# Side-chain replacements in a minibinder against a DUF86 protein

The target is a DUF86 domain-containing protein from Pseudomonadota.

Target sequence: MLTGALLGLMEQLALNIITLTEESSEREFFDSRITRAQTLMMLGNLAKSAANLPPAACERLPQIDWAAWHAVRIALAKPDAHPLQIWVAIKELTPMTLHHLYDYRRTQPQLFSMVM

Starting binder sequence: MEEHRRQVESLMGLVPGYKGSPAEDAAVARMDESAEAFKFFFKVYNKLKASGDKSASAKDEIELLEFILENLTGIIKGDYNLVLKLKRKRLAQ

Structure prediction before any mutation:
């Protein structure tokens, strides 16, 4: 139940991050105070959702780069010190993770169950 | 957690029957899905809180439910903000 909720949060947060940032350049993103704050909050909550998954659950989804999400969580403790790492996470890691989550939902839908 | 419930209820009240671009309507549909998930986990959260279970396991589950409920609130707020951003772009054309 909670594993499915956490995977669903990762999926929805990833989609929201992509949608919110898809028409922004790197400069436009870091210059937009509202979009930047919202996106960084969603990125942090995505990384925290990943961190709350039990290791056995992560082993069921090995194509997701769990180590990269751990690194993102660390970088977000001081986001002003890691702007390129954060931008790469938004534009590369996040879409790749969403792609794999969609594949896992299609092939193993029981992993995403939030209802008993 | 009641403040989050009130915020979700308020935001969902702003979109009944909303009709915009396909992207705007998709964001509203995601708000609906997130609000249904919120209702489910809020009920589970309240039941567990009302049980009086003070075990470490119950405390861990309560904390995780609070994280999930906070995130669902944030997702709904984010999708509402996206609806407003897309509406502004559409009406400026």
């Amino acid at each position: 139940m909670l594993t499915g909720a956490l995977l669903g949060l990762m999926e929805q947060l990833a989609l929201n991050i992509i949608t919110l940032t898809e028409e922004s350049s790197e400069r436009e993103f870091f210059d937009s105070r509202i979009t930047r704050a919202q996106t960084l909050m969603m990125l942090g909550n995505l990384a925290k959702s990943a961190a709350n998954l039990p290791p056995a659950a992560c082993e069921r989804l090995p194509q997701i780069d769990w180590a990269a999400w751990h690194a993102v969580r660390i970088a977000l403790a001081k986001p002003d010190a890691h702007p390129l790492q954060i931008w790469v996470a938004i534009k590369e890691l996040t879409p790749m993770t969403l792609h794999h989550l969609y594949d896992y939902r299609r092939t193993q839908p029981q992993l995403f169950s939030m209802v008993m | 957690m009641e403040e989050h419930r009130r915020q979700v209820e308020s935001l969902m009240g702003l979109v009944p029957g909303y009709k915009g671009s396909p992207a705007e309507d998709a964001a509203v549909a995601r708000m609906d899905e997130s609000a249904e998930a919120f209702k489910f986990f809020f009920k589970v959260y309240n039941k567990l809180k009302a049980s009086g279970d003070k075990s470490a396991s119950a405390k861990d589950e309560i904390e995780l439910l609070e994280f999930i409920l906070e995130n669902l609130t944030g997702i709904i707020k984010g999708d509402y903000n996206l609806v407003l951003k897309l509406k502004r772009k559409r009406l400026a054309q």

All structures, and the effect of every sequence change, are computed predictions rather than measurements.

## K85W

K85, on the binder's third helix, has no steady contact with the target. If tryptophan is introduced, predicted binding stays about the same. The large ring finds no lasting partner either, which probably explains the indifference. Only variants that improve the prediction are carried forward, so lysine stays.

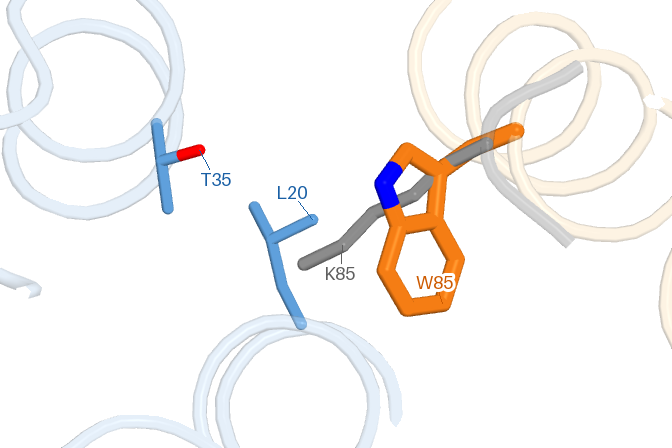
K85W near target L20 and T35, with the old side chain in gray, the new one in orange and target residues in blue. Dashes in these pictures mark polar contacts in a single prediction; only those that persist from model to model count as bonds in the text.

## D79H

Binder D79, also on helix 3, just grazes target N16. Histidine here is predicted to be highly unfavorable. The variant cannot be placed on the target with confidence, so there are no reliable contacts to explain the loss.

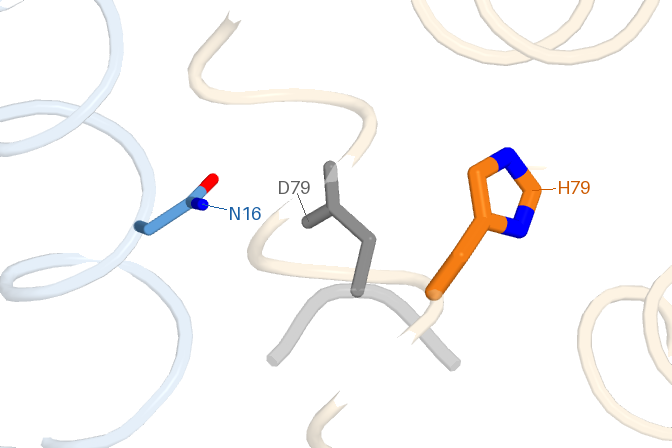
D79H beside target N16, with the variant laid onto the earlier design's pose.

## F41I and E61L

On the binder, F41 of helix 2 rests on target A5, while E61 of helix 3 has no stable partner. With both replaced, the modelled binder far outperforms the starting design and becomes the best design so far.

I41 brushes target L2 and A5, L61 brushes the same L2, and binder I68 gains contact with A5. Trading a charge for a hydrocarbon may suit this nonpolar patch, as may a smaller side chain at 41, but neither replacement can be credited alone.

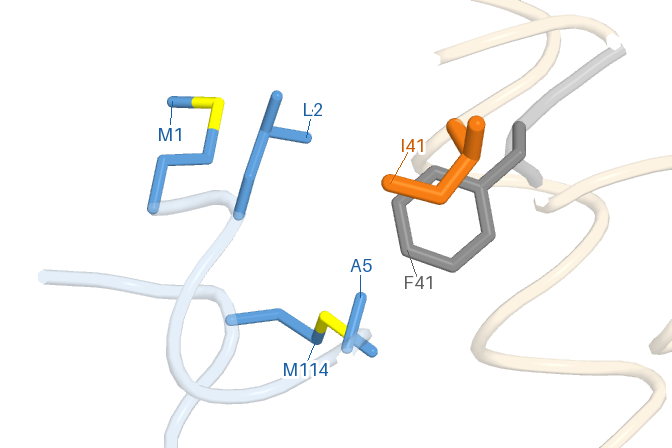
F41I with target M1, L2, A5 and M114.

## F40Y and I68F

Binder F40, on helix 2, touches target loop residues M1 and M114, and I68, on helix 3, sits against target A5, L6 and L9. If both replacements are made, binding is expected to suffer greatly.

Y40 moves to target M116. F68 keeps the old partners and adds target L2, but binder L65 and L72 lose their hold on L2 and L9, respectively. Despite new contacts farther along, the ring may crowd its neighbors, though Y40 could share the blame.

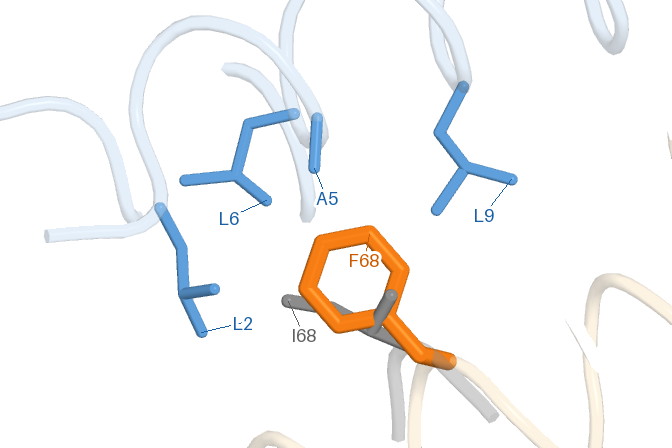
I68F with target L2, A5, L6 and L9.

## L65F

Binder L65 leans from helix 3 onto target L2. The predicted effect of phenylalanine is strongly unfavorable. It touches the same leucine, so the contacts do not explain the drop; the rigid ring may simply fit less well.

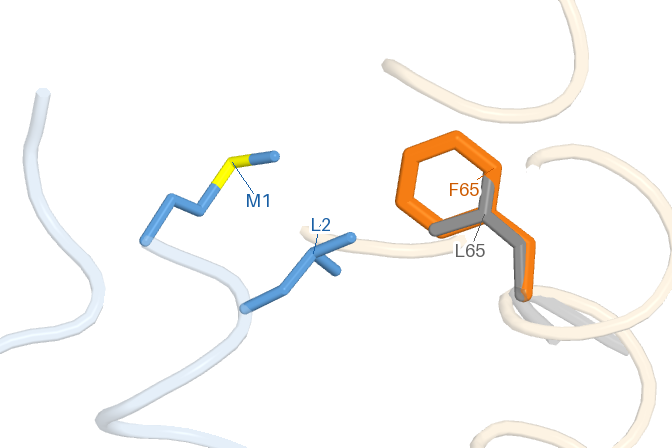
L65F beside target M1 and L2.

## F67M

F67, on binder helix 3, covers target N45, K48 and S49. The methionine variant is computed to fall far short of the best design so far.

M67 touches target L9 and N45, and the binder shifts, gaining contacts at target M114 and V115 while losing several along the helix bearing L2, L9 and L15. The broad phenyl ring probably helps set the binder's orientation.

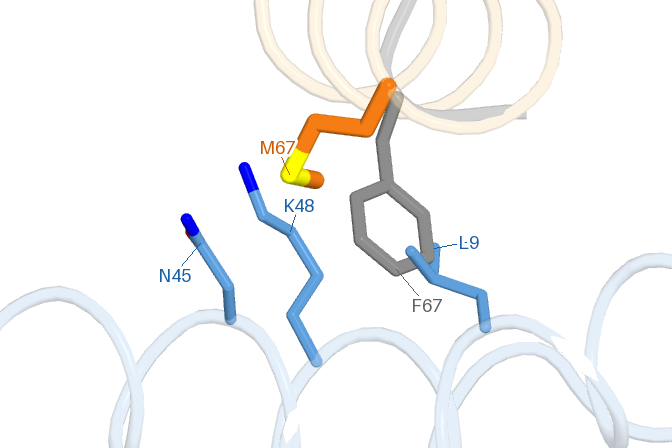
F67M with target L9, N45 and K48, the old binder laid onto the new pose.

## F40Y and F67H

Binder F40 meets target M1 and M114, and F67 meets target N45, K48 and S49. If these more polar rings are introduced, the prediction is a large impairment.

Y40 turns to target V115 and M116. H67 keeps target K48 and hydrogen-bonds to S49, but leaves N45. That bond may not repay the lost packing, although the two replacements cannot be separated here.

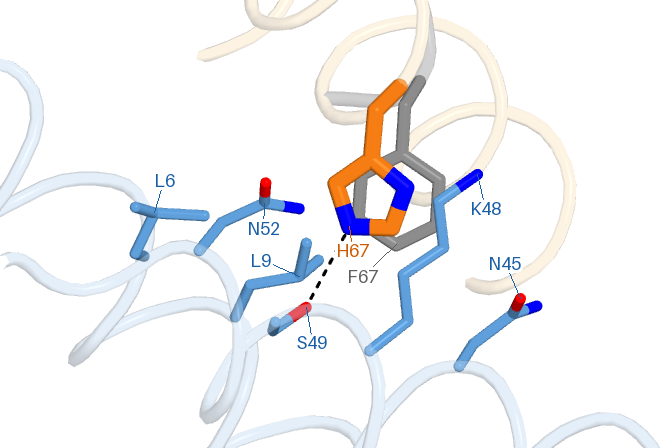
F67H with target L6, L9, N45, K48, S49 and N52.

## I75F

In the best design so far, I75 on helix 3 lies against target Q12. Phenylalanine is predicted to be highly favorable and is carried forward.

F75 spans target L9, Q12 and L13, and binder F67 now reaches L9 too. The longer, flat side chain likely covers hydrophobic surface that isoleucine leaves partly open.

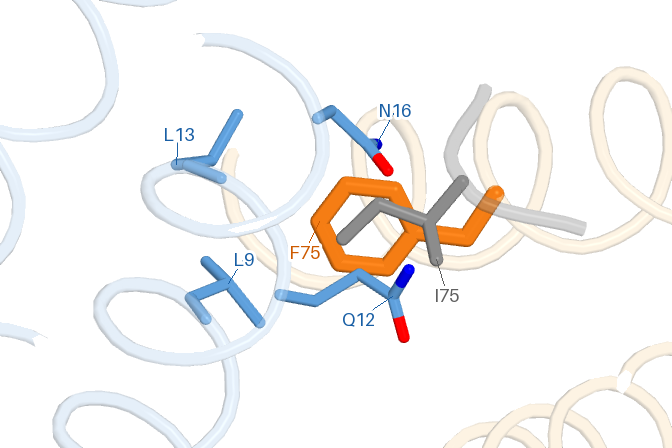
I75F with target L9, Q12, L13 and N16.

## L64F

Binder L64, on helix 3, bridges target L2 and N52. The modelled variant badly underperforms the best design so far.

F64 adds target L6, but binder I68 loses that residue, and binder F67 loses target L9 and S49. The extra bulk seems to come at the expense of neighboring side chains.

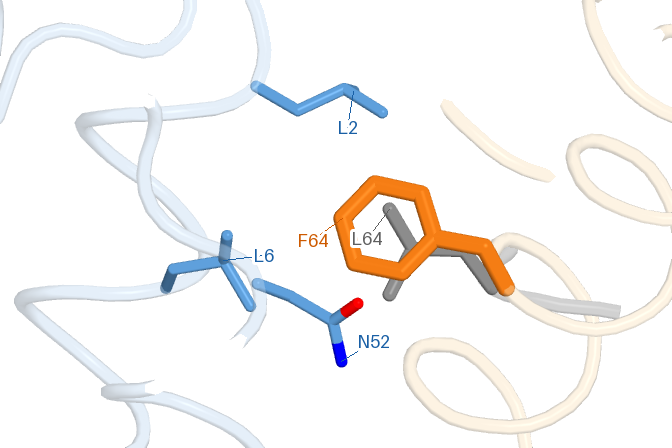
L64F with target L2, L6 and N52.

## I41F and F67H

Binder I41 now touches target M114, while F67 contacts target L9, N45, K48 and S49. If the original F41 returns alongside H67, predicted binding weakens sharply.

F41 reaches target M1, L2 and A5. H67 again hydrogen-bonds to target S49 but gives up L9, and binder L65, I68 and L72 each lose packing. Histidine is a plausible culprit, since both variants containing it fare poorly, but neither isolates it.

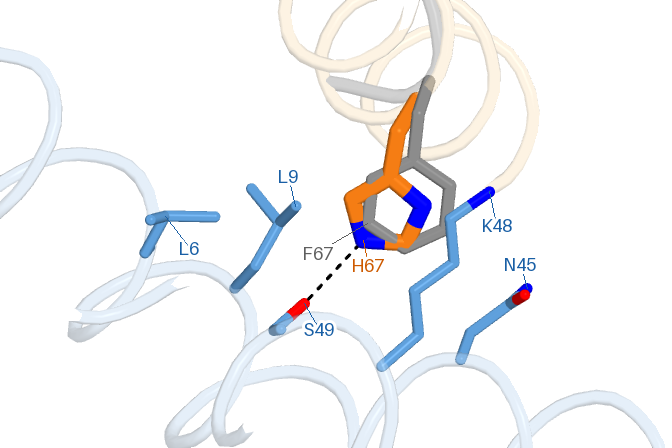
F67H with target L6, L9, N45, K48 and S49.

## F67T and D79H

Binder F67 lies across target L9, N45, K48 and S49, whereas D79 only skims target Q12. The pair of replacements is computed to be very unfavorable.

No dependable arrangement of the complex emerges, leaving no contacts to interpret. D79H alone has a similar effect, so threonine's share is unknown.

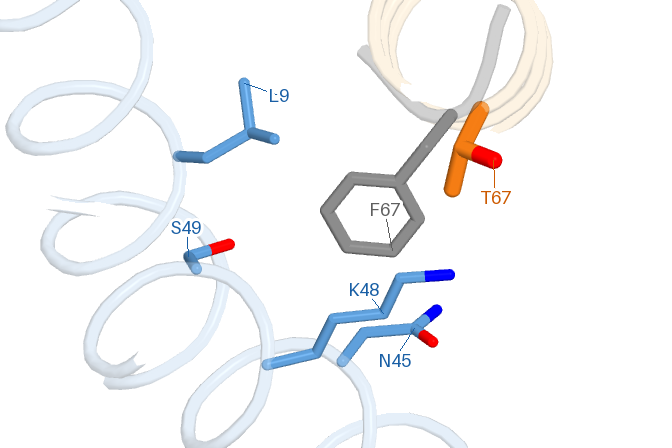
F67T with target L9, N45, K48 and S49, the variant laid onto the earlier design's pose.

## I68L

Binder I68 nestles among target L2, A5, L6 and L9. With its isomer leucine, the binder is predicted to underperform the best design so far.

The partners are unchanged and offer no explanation. Isoleucine branches closer to the backbone, which may match this surface better.

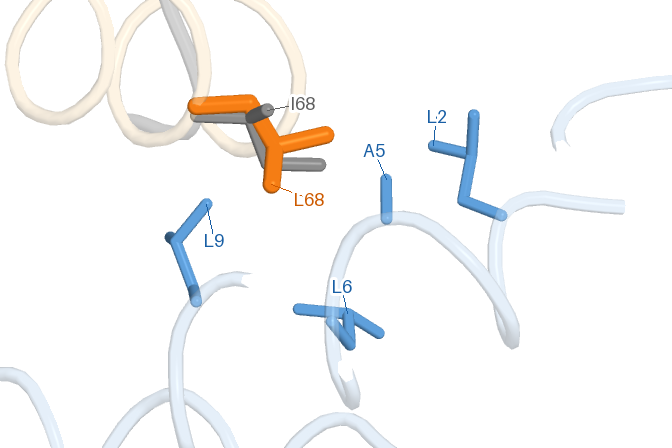
I68L with target L2, A5, L6 and L9.

## F67N

A small amide replaces the binder ring that covers target L9, N45, K48 and S49. If asparagine takes this position, binding is expected to be severely impaired.

N67 makes only glancing contact with target N45, and the binder docks differently. As with methionine, this suggests that phenylalanine anchors the pose.

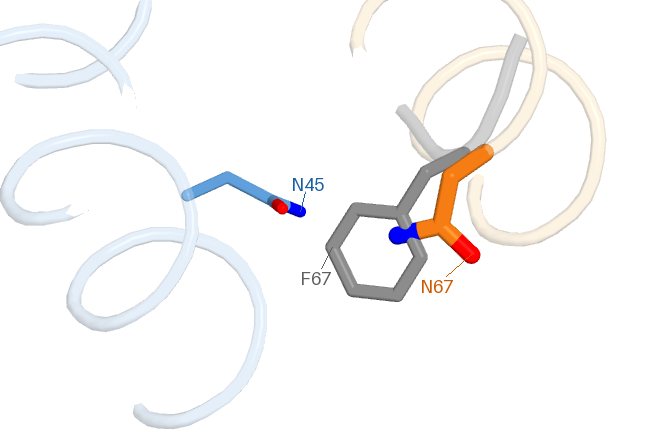
F67N near target N45, with the old binder laid onto the new pose.

## V44M and L64F

Binder V44, on helix 2, touches target M116, and L64 touches target L2 and N52. Enlarging both is strongly unfavorable in the prediction.

M44 switches to target L2, and F64 again gains target L6 as binder I68 loses it. L64F alone causes a large drop, so all that can be said of M44 is that it provides no rescue.

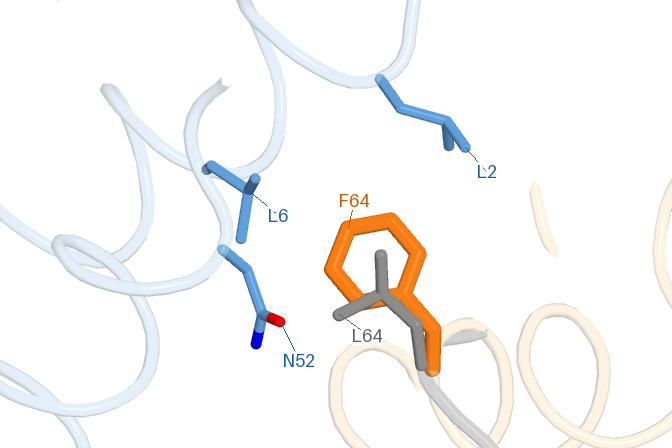
L64F among target L2, L6 and N52.

## G78F

G78, on binder helix 3, has no side chain and no consistent target contact. With phenylalanine, the modelled binder outperforms the best design so far and takes its place.

F78 lies on target N16, T19 and M42. Binder L82 also reaches T19, and binder L61 settles onto target L2. The ring probably extends the interface into unused space, and removing glycine may also steady the helix.

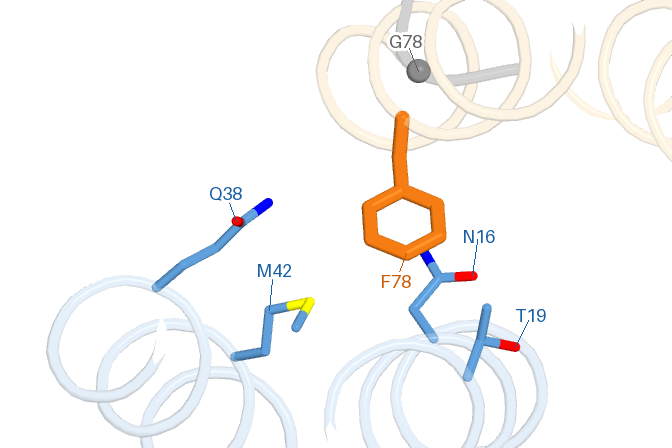
G78F with target N16, T19, Q38 and M42.

## F75Y

Binder F75 rests on target L9, Q12 and L13. If a hydroxyl is added to make tyrosine, predicted binding falls steeply.

Y75 hydrogen-bonds to target Q12 and lies against Q12 and N16, leaving both leucines. The hydroxyl lengthens the side chain and is costly to bury, which may steer the ring off the hydrophobic patch.

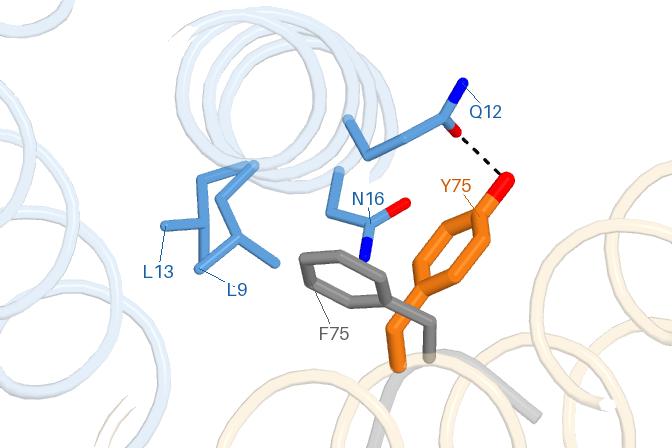
F75Y with target L9, Q12, L13 and N16.

## F40K and L61F

Binder F40 now contacts target M1, M114 and M116, and L61 contacts target L2. Together the replacements have little predicted effect, and neither is kept.

K40 retains only target M114, while F61 stays on L2. Both positions may be tolerant, with lysine's hydrocarbon stem supplying some packing, or a gain and a loss may cancel.

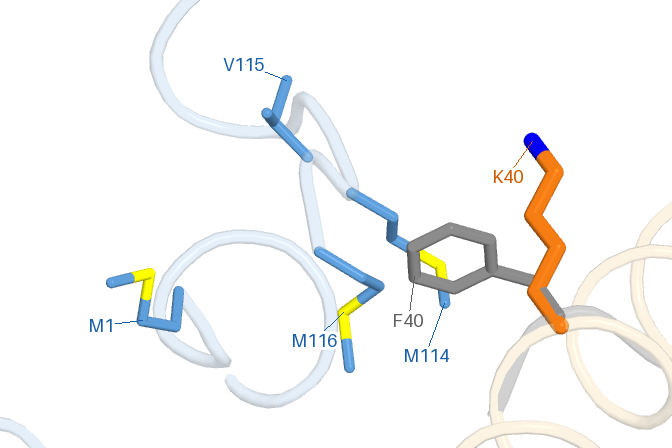
F40K with target M1, M114, V115 and M116.

## F75H

Histidine replaces the binder's phenyl ring over target L9, Q12 and L13. The variant is predicted to perform much like the best design so far, so F75 stays.

H75 keeps target L9 and Q12, and binder S34 and D79 gain hydrogen bonds to Q12. These may offset the packing lost on target L13 and between binder L61 and target L2. Unlike tyrosine, this compact ring remains on L9, suggesting that shape matters more here than polarity alone.

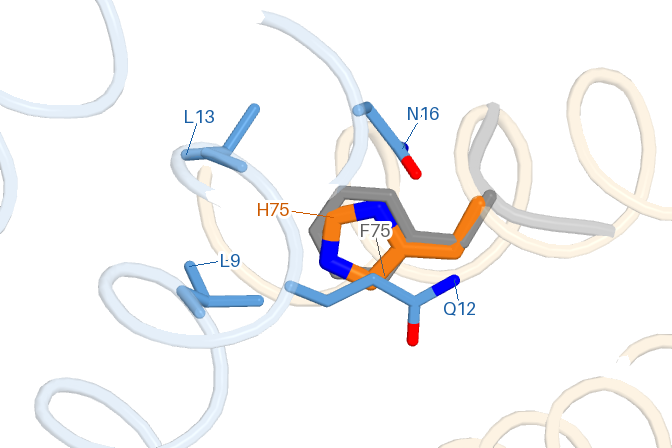
F75H with target L9, Q12, L13 and N16.

## R30G and F67I

Binder R30, on helix 2, lies against target L15, and F67 spans target L9, N45, K48 and S49. If both are replaced, binding is expected to weaken.

G30 has no lasting contact, I67 holds only target K48, and binder L72 and L82 lose packing too. Both smaller residues likely cover less of the target, and either could contribute.

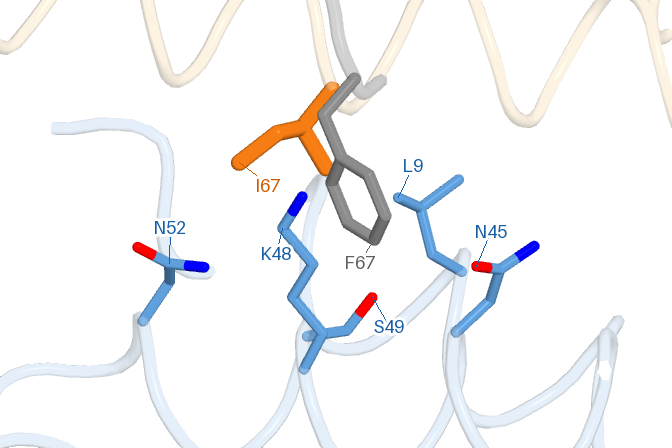
F67I with target L9, N45, K48, S49 and N52.

## The overall best design

The best design carries F41I, E61L, I75F and G78F, and is predicted to bind far better than the starting one.

Final sequence: MEEHRRQVESLMGLVPGYKGSPAEDAAVARMDESAEAFKFIFKVYNKLKASGDKSASAKDLIELLEFILENLTGFIKFDYNLVLKLKRKRLAQ

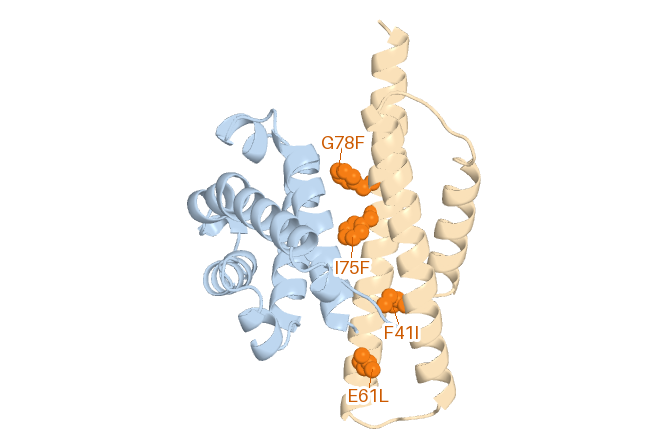
The final complex, with the target in pale blue, the binder in pale orange and side chains that differ from the start as orange spheres.

## What this target wants from a binder

The predictions favor a largely hydrophobic face on binder helix 3. Around target L2, A5, L6 and L9, they prefer aliphatic side chains: leucine at binder positions 64 and 65, and isoleucine at 68. Binder I41 and L61 are favored as a pair. Binder N71, which hydrogen-bonds to target N45, and binder L72 both touch target L9, though neither is varied. Helix 2 adds contacts with the target's loop methionines.

Phenylalanine is favored at binder position 67, against target L9, N45, K48 and S49; at 75, against L9, Q12 and L13, where histidine does about as well; and at 78, against N16, T19 and M42.

The predictions argue against replacing binder F67, placing phenylalanine at 64, 65 or possibly 68, and using tyrosine at 75 or histidine at 79. Added bulk appears most useful where it reaches uncovered target surface without displacing a neighbor.